# Reading a nanobody's interface with a lichenan-specific enzyme IIA

The target was the IIA component of the lichenan-specific phosphotransferase system of Bacillota, part of a bacterial sugar uptake pathway. The site was a helical surface rich in acidic side chains, with lysines and hydrophobic residues among them.

Target sequence: MEEIIMNLIMHSGEARSYSMEAIQAAKENNIEEAKNLIEKADEELGHAHNAQTSLIQAEAGGDKAEFSLLLCHAQDHFMTTMTLKDVAIEIIDIYTRL

Starting binder, a 118-residue nanobody: DVQLVESGGGLVQPGGSLRLSCVASGFTFELYMMGWVRQAPGKGLEWVSEISRIDKINYADSVKGRFAISRDNAKNTLYLQMNRLKPEDTAVYYCARGEHIHRRIRYAGQGTQVTVSS

Predicted starting complex, target first:
């Protein structure tokens, strides 16, 4: 459980950093670097998703995870970071137009 | 609006080849992961292949070595070269834009039928 929570937080944090760096690269008209950084954000979110999938699979098998504020915080990190990455792509798209 | 239009399907004998195309519009194609999924008669959707915005490629084990995915960002077009086709490759093939949250098809075209039969 604690390892899964730590993985959610850590990989979400890396994905957030990459997403923000990608926006900055786009501001500097470096669209290829922005694309590379978003790809890295996706890879980190993939790792976070695998950690979340482990919890869902355990619950389906009857091993329900106990609620905790740390687990809730980790899920908030994951979900908000996924949204941030989606918004970062839209911002990058804006910079590619004109 | 996001639109994906697949083409290139048809009837082919086992061992034959087909090349599928997917023309995209309504979004900046180069910024997105793109992929192919298929649905055989009476079955659910099966992931086939994907290609990232930086051309990283993955295949399902069932098609590795036989199928080749590619993209042309200048033409907003995704391709799937299918070689050594087998009857079990018979399906409707859909072009899909990747969404990281669900890995589900949120944007897919009408599909193109591939039938592999003697």
């Amino acid at each position: 459980m604690e390892e899964i929570i730590m993985n959610l937080i850590m990989h979400s944090g890396e994905a957030r950093s990459y997403s923000m760096e990608a926006i900055q690269a786009a501001k500097e008209n470096n669209i290829e670097e922005a694309k590379n950084l978003i790809e890295k954000a996706d890879e980190e979110l993939g790792h976070a998703h695998n950690a979340q999938t482990s919890l869902i699979q355990a619950e389906a098998g009857g091993d329900k995870a106990e609620f905790s504020l740390l687990l809730c915080h980790a899920q908030d990190h994951f979900m908000t970071t996924m949204t941030l990455k989606d918004v970062a792509i839209e911002i990058i798209d804006i910079y590619t137009r004109l | 609006d996001v639109q994906l239009v697949e083409s290139g399907g048809g009837l082919v004998q086992p061992g034959g080849s087909l090349r599928l195309s997917c023309v995209a519009s309504g979004f900046t194609f180069e910024l997105y992961m793109m992929g192919w999924v298929r649905q055989a008669p009476g079955k659910g959707l099966e992931w086939v292949s994907e290609i990232s915005r930086i051309d990283k490629i993955n295949y399902a084990d069932s098609v590795k070595g036989r199928f080749a995915i590619s993209r042309d960002n200048a033409k907003n077009t995704l391709y799937l070269q299918m070689n050594r086709l087998k009857p079990e490759d018979t399906a409707v093939y859909y072009c899909a834009r990747g969404e990281h949250i669900h890995r589900r098809i949120r944007y897919a075209g009408q599909g193109t039928q591939v039938t592999v039969s003697s």

Every structure was computed, and every verdict on binding came from a prediction about the interface, not a measurement. Residues are numbered sequentially along each chain, without an antibody scheme, and substitutions always refer to the binder.

## The second binding loop and its neighbors

The starting binder served as the current lead. Its first binding loop rested near the target's Ile92 and Asp93, its second faced the target's Glu39, and its third reached the target's Met82.

With R53S+I54T, predicted binding weakened. The binder's Arg53 had formed salt bridges with the target's Glu39 and Asp42 while lying against Lys35 and Ile38; serine only grazed Lys35. The new Thr54 hydrogen-bonded to the target's Glu39, but the binder's Ser52 stopped doing so, which probably left the lost salt bridges uncompensated.

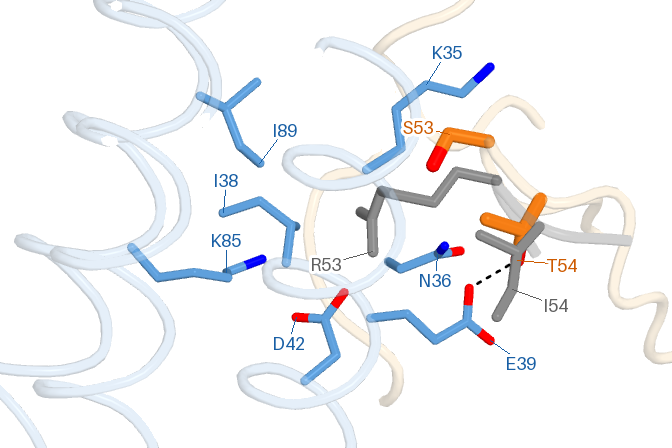
R53S+I54T, with old side chains in gray, new ones in orange, and target residues including Lys35, Glu39 and Asp42 in blue. In every panel, a dashed line is a polar contact in that particular model; the description keeps to bonds found in a majority of the models.

The E30D+S52T+R53L+I54Y variant seemed, in the model, to bind less strongly than the current lead. It could not be placed reliably, so its contacts were unknown. Leucine could not reproduce Arg53's salt bridges, and shortening the binder's Glu30 may have strained its pairing with the target's Lys35.

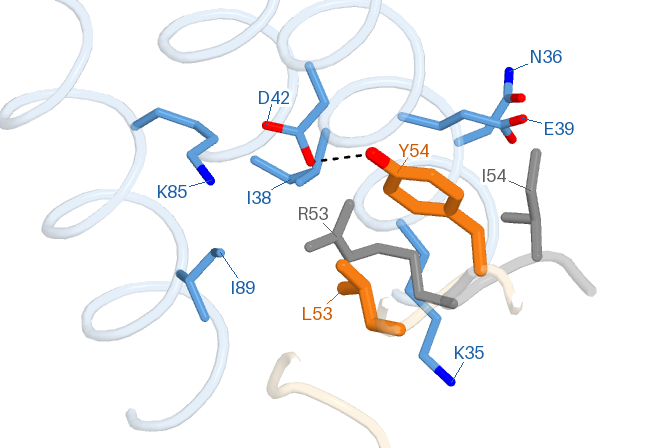
R53L+I54Y near the target's Lys35, Asn36, Glu39 and Asp42.

Assuming the binder acquired I54Y+R103L, the complex was expected to be far less stable. The binder's Ile54 had nestled against the target's Lys35, Asn36 and Glu39, whereas its Arg103 merely brushed the target's Gly46. A bulky tyrosine may have fitted poorly, but no dependable structure emerged to show it.

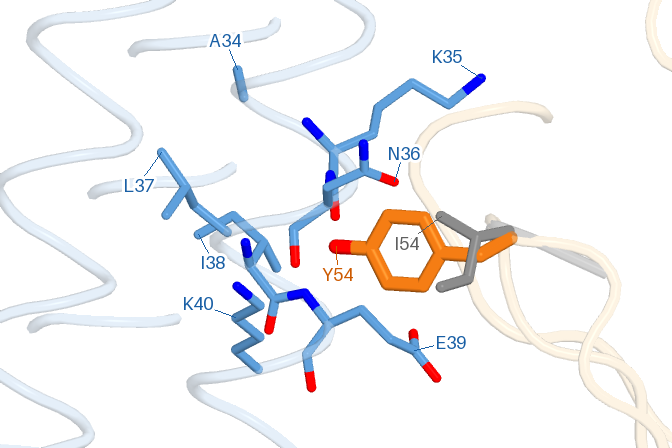
I54Y, overlaid on the earlier pose, beside the target's Lys35, Asn36 and Glu39.

T28S+E30D+K56R+H100Q was predicted to be strongly unfavorable for binding. The binder's Thr28 had hydrogen-bonded to the target's Asp93, and its Glu30 and Lys56 had paired with the target's Lys35 and Glu43; its His100 made little contact. The new arrangement was uncertain, but even conservative substitutions alter the reach and shape on which polar contacts depend.

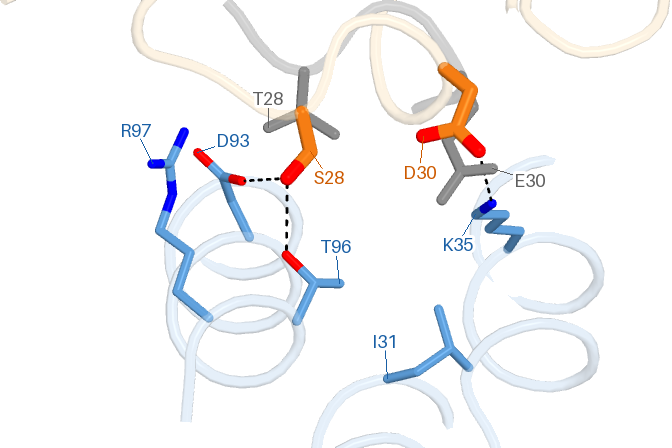
T28S+E30D near the target's Lys35, Asp93 and Thr96.

With S52D+R53S, the modelled association seemed to deteriorate sharply, leaving no trustworthy binding geometry. Besides removing Arg53's salt bridges, this design put a negative charge where the binder's Ser52 had hydrogen-bonded to the target's Glu39. Repulsion was a plausible added cost.

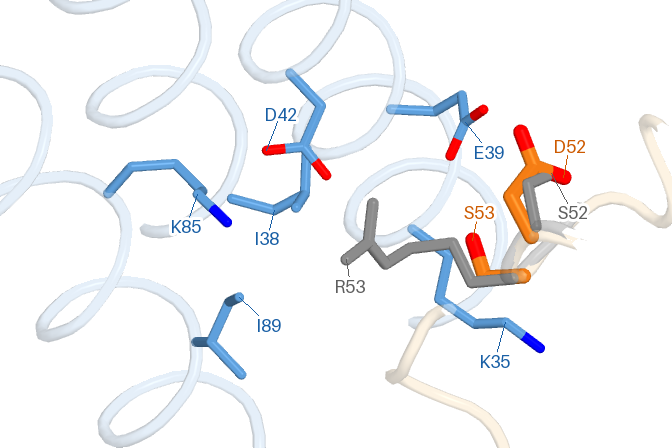
S52D+R53S, overlaid on the earlier pose, near the target's Glu39 and Asp42.

In a word, the prediction for R53Y+H100E was worse, and by a wide margin. The new contacts could not be resolved. Tyrosine removed a positive charge near the target's Asp42, and glutamate added a negative one where the binder's His100 had skimmed that same residue, probably a poor electrostatic match.

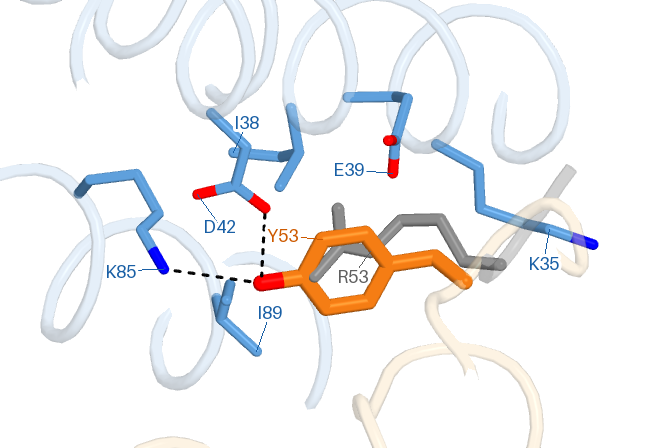
R53Y among the target's Lys35, Ile38, Glu39 and Asp42.

With R53K+K56R, computed binding weakened greatly, and the binder found no convincing position. Both positive charges survived, so charge alone seemed insufficient. The salt bridges to the target's Glu39, Asp42 and Glu43 may have depended on the different geometries of arginine's flat guanidinium group and lysine's compact amine.

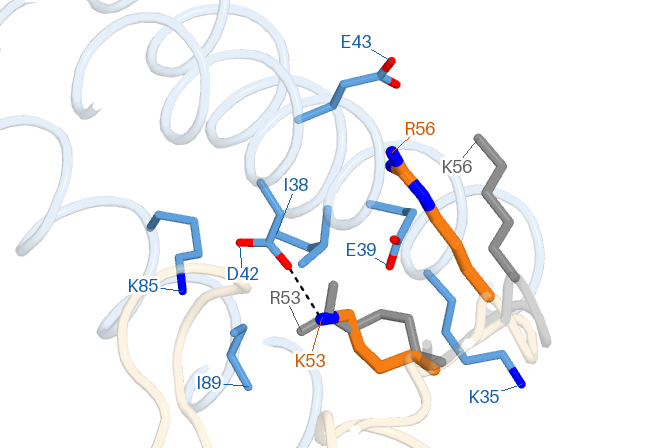
R53K+K56R facing the target's Glu39, Asp42 and Glu43.

## The third binding loop and the contacts flanking it

The T28Q+L31M+H100K+R103Y variant appeared, by prediction, to bind far less strongly than the current lead, still the starting binder. It replaced both Thr28, which bonded to the target's Asp93, and Leu31, which sat against the target's Lys35, Ile92 and Asp93. Without a reliable structure, those changes could not be separated from the two in the third loop.

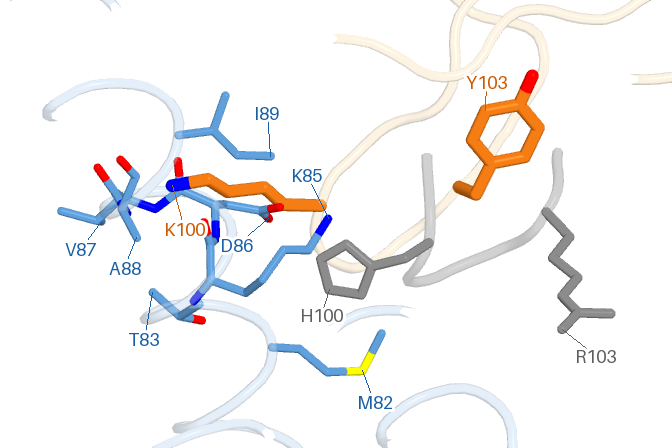
H100K+R103Y, overlaid on the earlier pose, near the target's Met82, Lys85 and Asp86.

Once the binder acquired H102T+R106Y, the complex was predicted to be more stable. Neither old residue had touched the target consistently. Now Thr102 rested on the target's His49, and Tyr106 lay against the target's Asp86 and hydrogen-bonded to it. The binder's Thr28 also gained a hydrogen bond to the target's Arg97, and its Glu99 formed a salt bridge with the target's Lys85, though near the like-charged Asp42. The broader interface probably helped, and both substitutions entered the current lead.

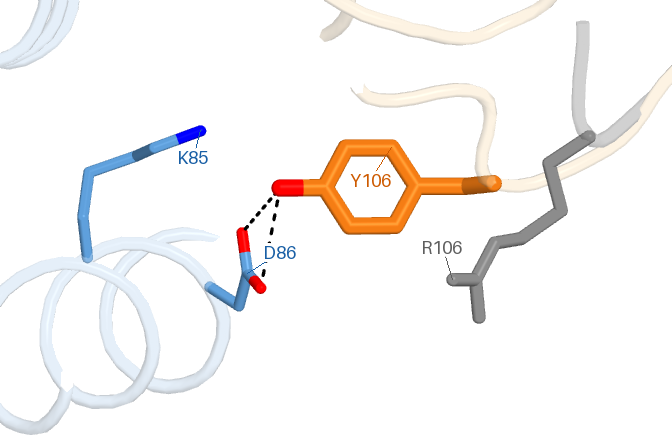
R106Y beside the target's Lys85 and Asp86.

M34I+R53Y+R104Q+Y106K was computed to be highly unfavorable for binding. In the current lead, Met34 had no stable target contact, but Arg104 touched the target's Met82 and formed a salt bridge with Asp86. Replacing Arg53, Arg104 and Tyr106 together probably disturbed two acidic contact patches, although the variant's placement was too doubtful to tell.

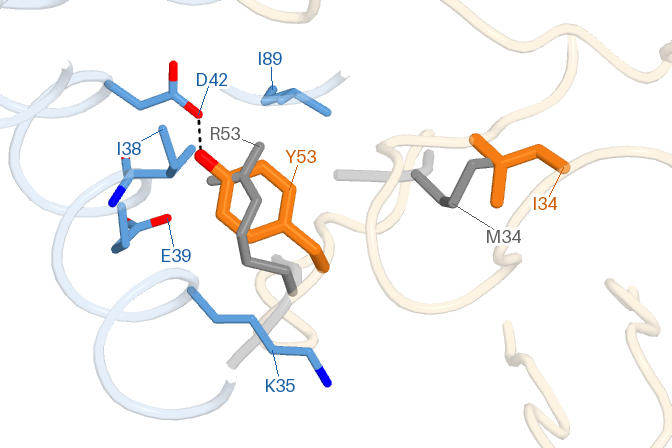
M34I+R53Y with the target's Lys35, Ile38, Glu39 and Asp42.

With I54T+I101V, the predicted association seemed to hold. Thr54 exchanged some of isoleucine's packing for a hydrogen bond to the target's Glu39, which again lost its bond to the binder's Ser52. In the current lead, Ile101 touched the target's Gly46 and made a backbone hydrogen bond to His49; valine instead settled against the target's Leu45, His49 and Met82. Gains and losses apparently balanced, and the pair was not kept.

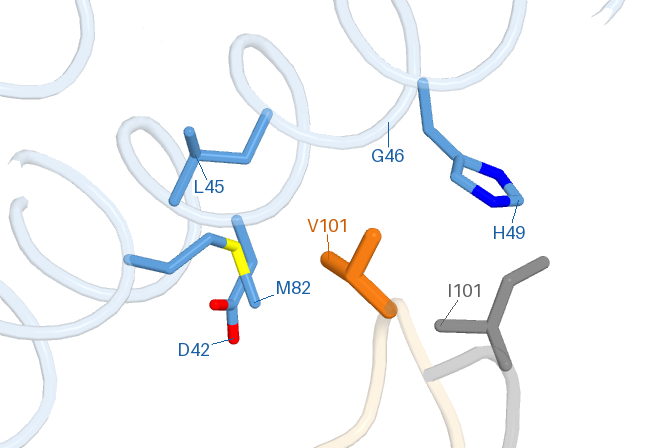
I101V near the target's Leu45, His49 and Met82, with the old binder overlaid on the new pose.

The one-word forecast for K56T+Y106R was worse. Threonine gave up Lys56's salt bridge to the target's Glu43, and arginine failed to keep Tyr106's contacts with the target's Asp86, despite its complementary charge. The binder's Arg104 also left the target's Met82. Either substitution could have caused the decline.

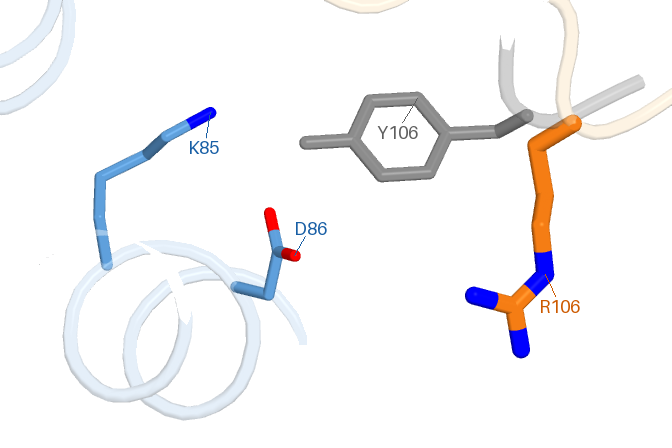
Y106R beside the target's Lys85 and Asp86.

With I101V+R104E, predicted binding held steady. Valine kept the backbone hydrogen bond to the target's His49 and contacted Asp42, Leu45, His49 and Met82. Glutamate lost Arg104's contacts, and the binder's Tyr106 also disengaged from the target's Asp86. Better packing may have offset those losses; the current lead stayed unchanged.

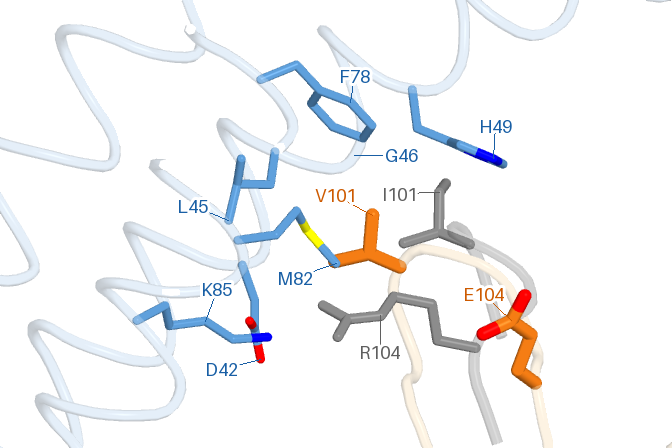
I101V+R104E near the target's Asp42, Leu45, His49 and Met82.

The L31A+T102K variant seemed to bind far less strongly than the current lead in the prediction, which offered no credible arrangement. Alanine removed most of the side chain that had met the target's Lys35, Ile92 and Asp93, while a long, charged lysine replaced the threonine against the target's His49. Lost packing and crowding were both possible causes.

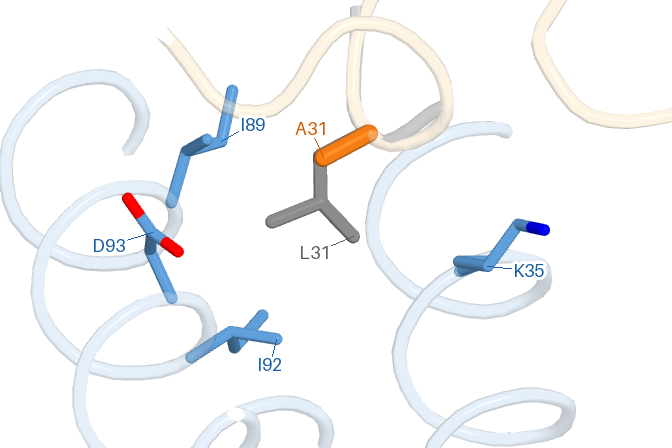
L31A, overlaid on the earlier pose, near the target's Lys35, Ile92 and Asp93.

## The loops facing the target's Glu39 and Asp42

Given R53Y+I54S, the complex was expected to be much less stable. Tyrosine lacked the charge that had paired with the target's Glu39 and Asp42, and serine offered less surface than isoleucine for the target's Lys35 and Asn36. The model was too uncertain to reveal any replacement contacts.

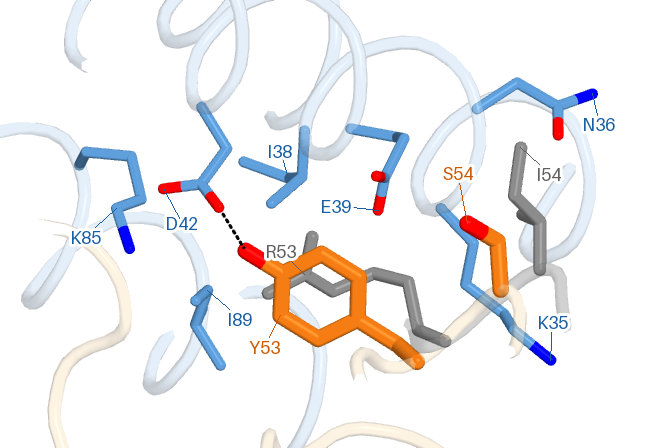
R53Y+I54S near the target's Lys35, Asn36, Glu39 and Asp42.

S52T+R53S+I54T+I101V was favorable for predicted binding, and this design became the current lead. Thr52 had no lasting target contact and Ser53 only grazed the target's Lys35, but Thr54 lay against the target's Lys35 and Glu39, hydrogen-bonding to the latter. Val101 fitted against the target's Asp42, Leu45, His49 and Met82. Elsewhere, the binder's Thr28 traded its bond to the target's Arg97 for new ones to Asp93 and Thr96, its Tyr32 gained packing with the target's Glu90, and its Arg104 disengaged.

R53S+I54T had lowered predicted binding in the starting binder, and I54T+I101V alone had been neutral. Arg53 thus appeared dispensable in a suitable context, perhaps because several small side chains together let the loops settle differently.

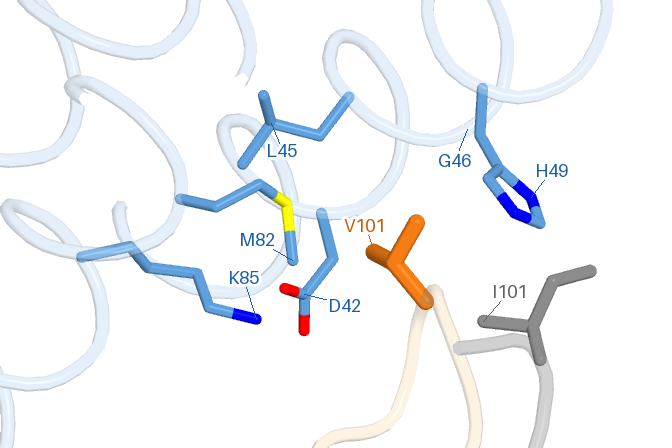
I101V among the target's Asp42, Leu45, His49 and Met82, with the old binder overlaid on the new pose.

## The first binding loop and the packing across the site

With F29L+M33Y, the computed association seemed to improve, and both substitutions joined the current lead. Neither position touched the target steadily before or after. The binder's His100 gained a hydrogen bond to the target's Asp42, while its Glu99 lost packing against the target's Lys85. An indirect effect on loop shape was possible, but the contacts did not clearly explain the gain.

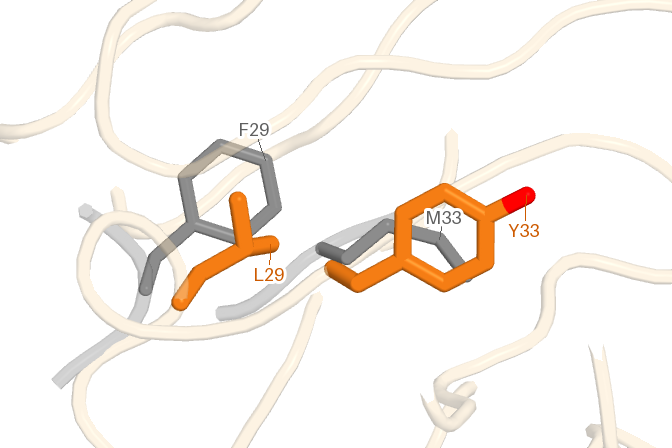
F29L+M33Y in the binder, with no target residue close enough to be drawn.

Summed up in a word, the prediction for L31V+T54H was worse. The shorter valine still reached the target's Ile92 and Asp93 but not Lys35, which also lost packing from the binder's Glu30. Histidine hydrogen-bonded to the target's Asn36 and Glu39, yet gave up threonine's contact with Lys35. Reduced packing around that lysine may have outweighed the extra hydrogen bond.

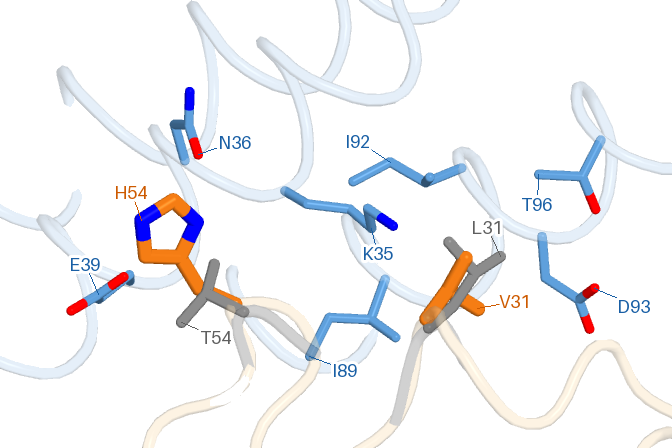
L31V+T54H near the target's Lys35, Asn36, Glu39 and Ile92.

With H100Q+V101T, modelled binding weakened. Glutamine stayed against the target's Asp42 but lost histidine's hydrogen bond. Threonine no longer reached Asp42 and brought a hydroxyl toward the target's nonpolar Leu45 and Met82, probably a poorer match than valine's methyl group. The binder's Ser53 also slipped off the target's Lys35, and the current lead was retained.

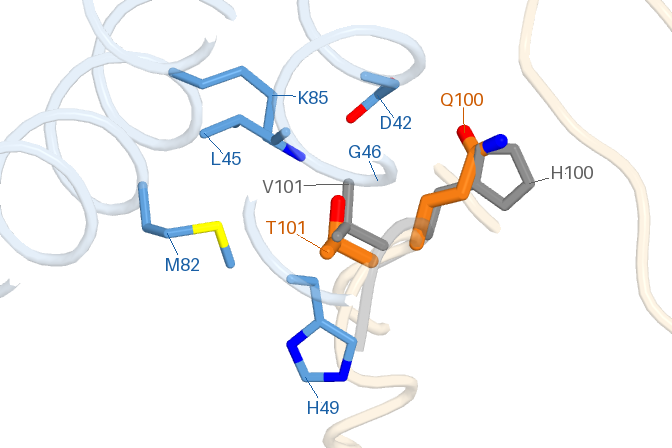
H100Q+V101T near the target's Asp42, Leu45, His49 and Met82.

## The interface as a whole

The best design carried F29L+M33Y+S52T+R53S+I54T+I101V+H102T+R106Y. It had a confidently modelled interface and was predicted to bind far better than the starting nanobody.

Its sequence: DVQLVESGGGLVQPGGSLRLSCVASGFTLELYYMGWVRQAPGKGLEWVSEITSTDKINYADSVKGRFAISRDNAKNTLYLQMNRLKPEDTAVYYCARGEHVTRRIYYAGQGTQVTVSS

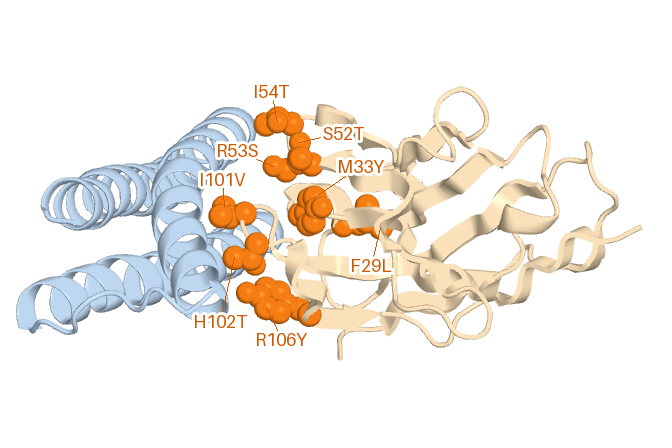
The whole final complex, with the target in pale blue, the binder in pale orange, and side chains differing from the start as orange spheres.

In the first loop, the predictions favored a hydrophobic side chain with Leu31's reach, spanning the target's Lys35, Ile92 and Asp93. Around it, the hydroxyl-bearing Thr28 and Tyr32 bonded to the target's Asp93, with Tyr32 also engaging the target's Glu90, while the acidic Glu30 paired with the target's Lys35. In the second loop, they favored small polar residues at positions 52 to 54 as a set, with Thr54 and the positive Lys56 meeting the target's Glu39.

In the third loop, they favored a compact nonpolar Val101 against the target's Leu45, His49 and Met82, and a small Thr102 on that same histidine. The binder's His100 and Tyr106 supplied hydrogen bonds to the target's Asp42 and Asp86, and its Arg97 and Glu99 supplied opposite charges for the target's Glu90 and Lys85. The binder's Leu29 and Tyr33 were favored as a pair despite lacking steady target contact.

The predictions disfavored designs with tyrosine at binder position 53 or 54, an acid at 52 or 100, a shortened side chain at 31, or a polar one at 101. Each of those substitutions came with others, so they are best read as cautions about combinations.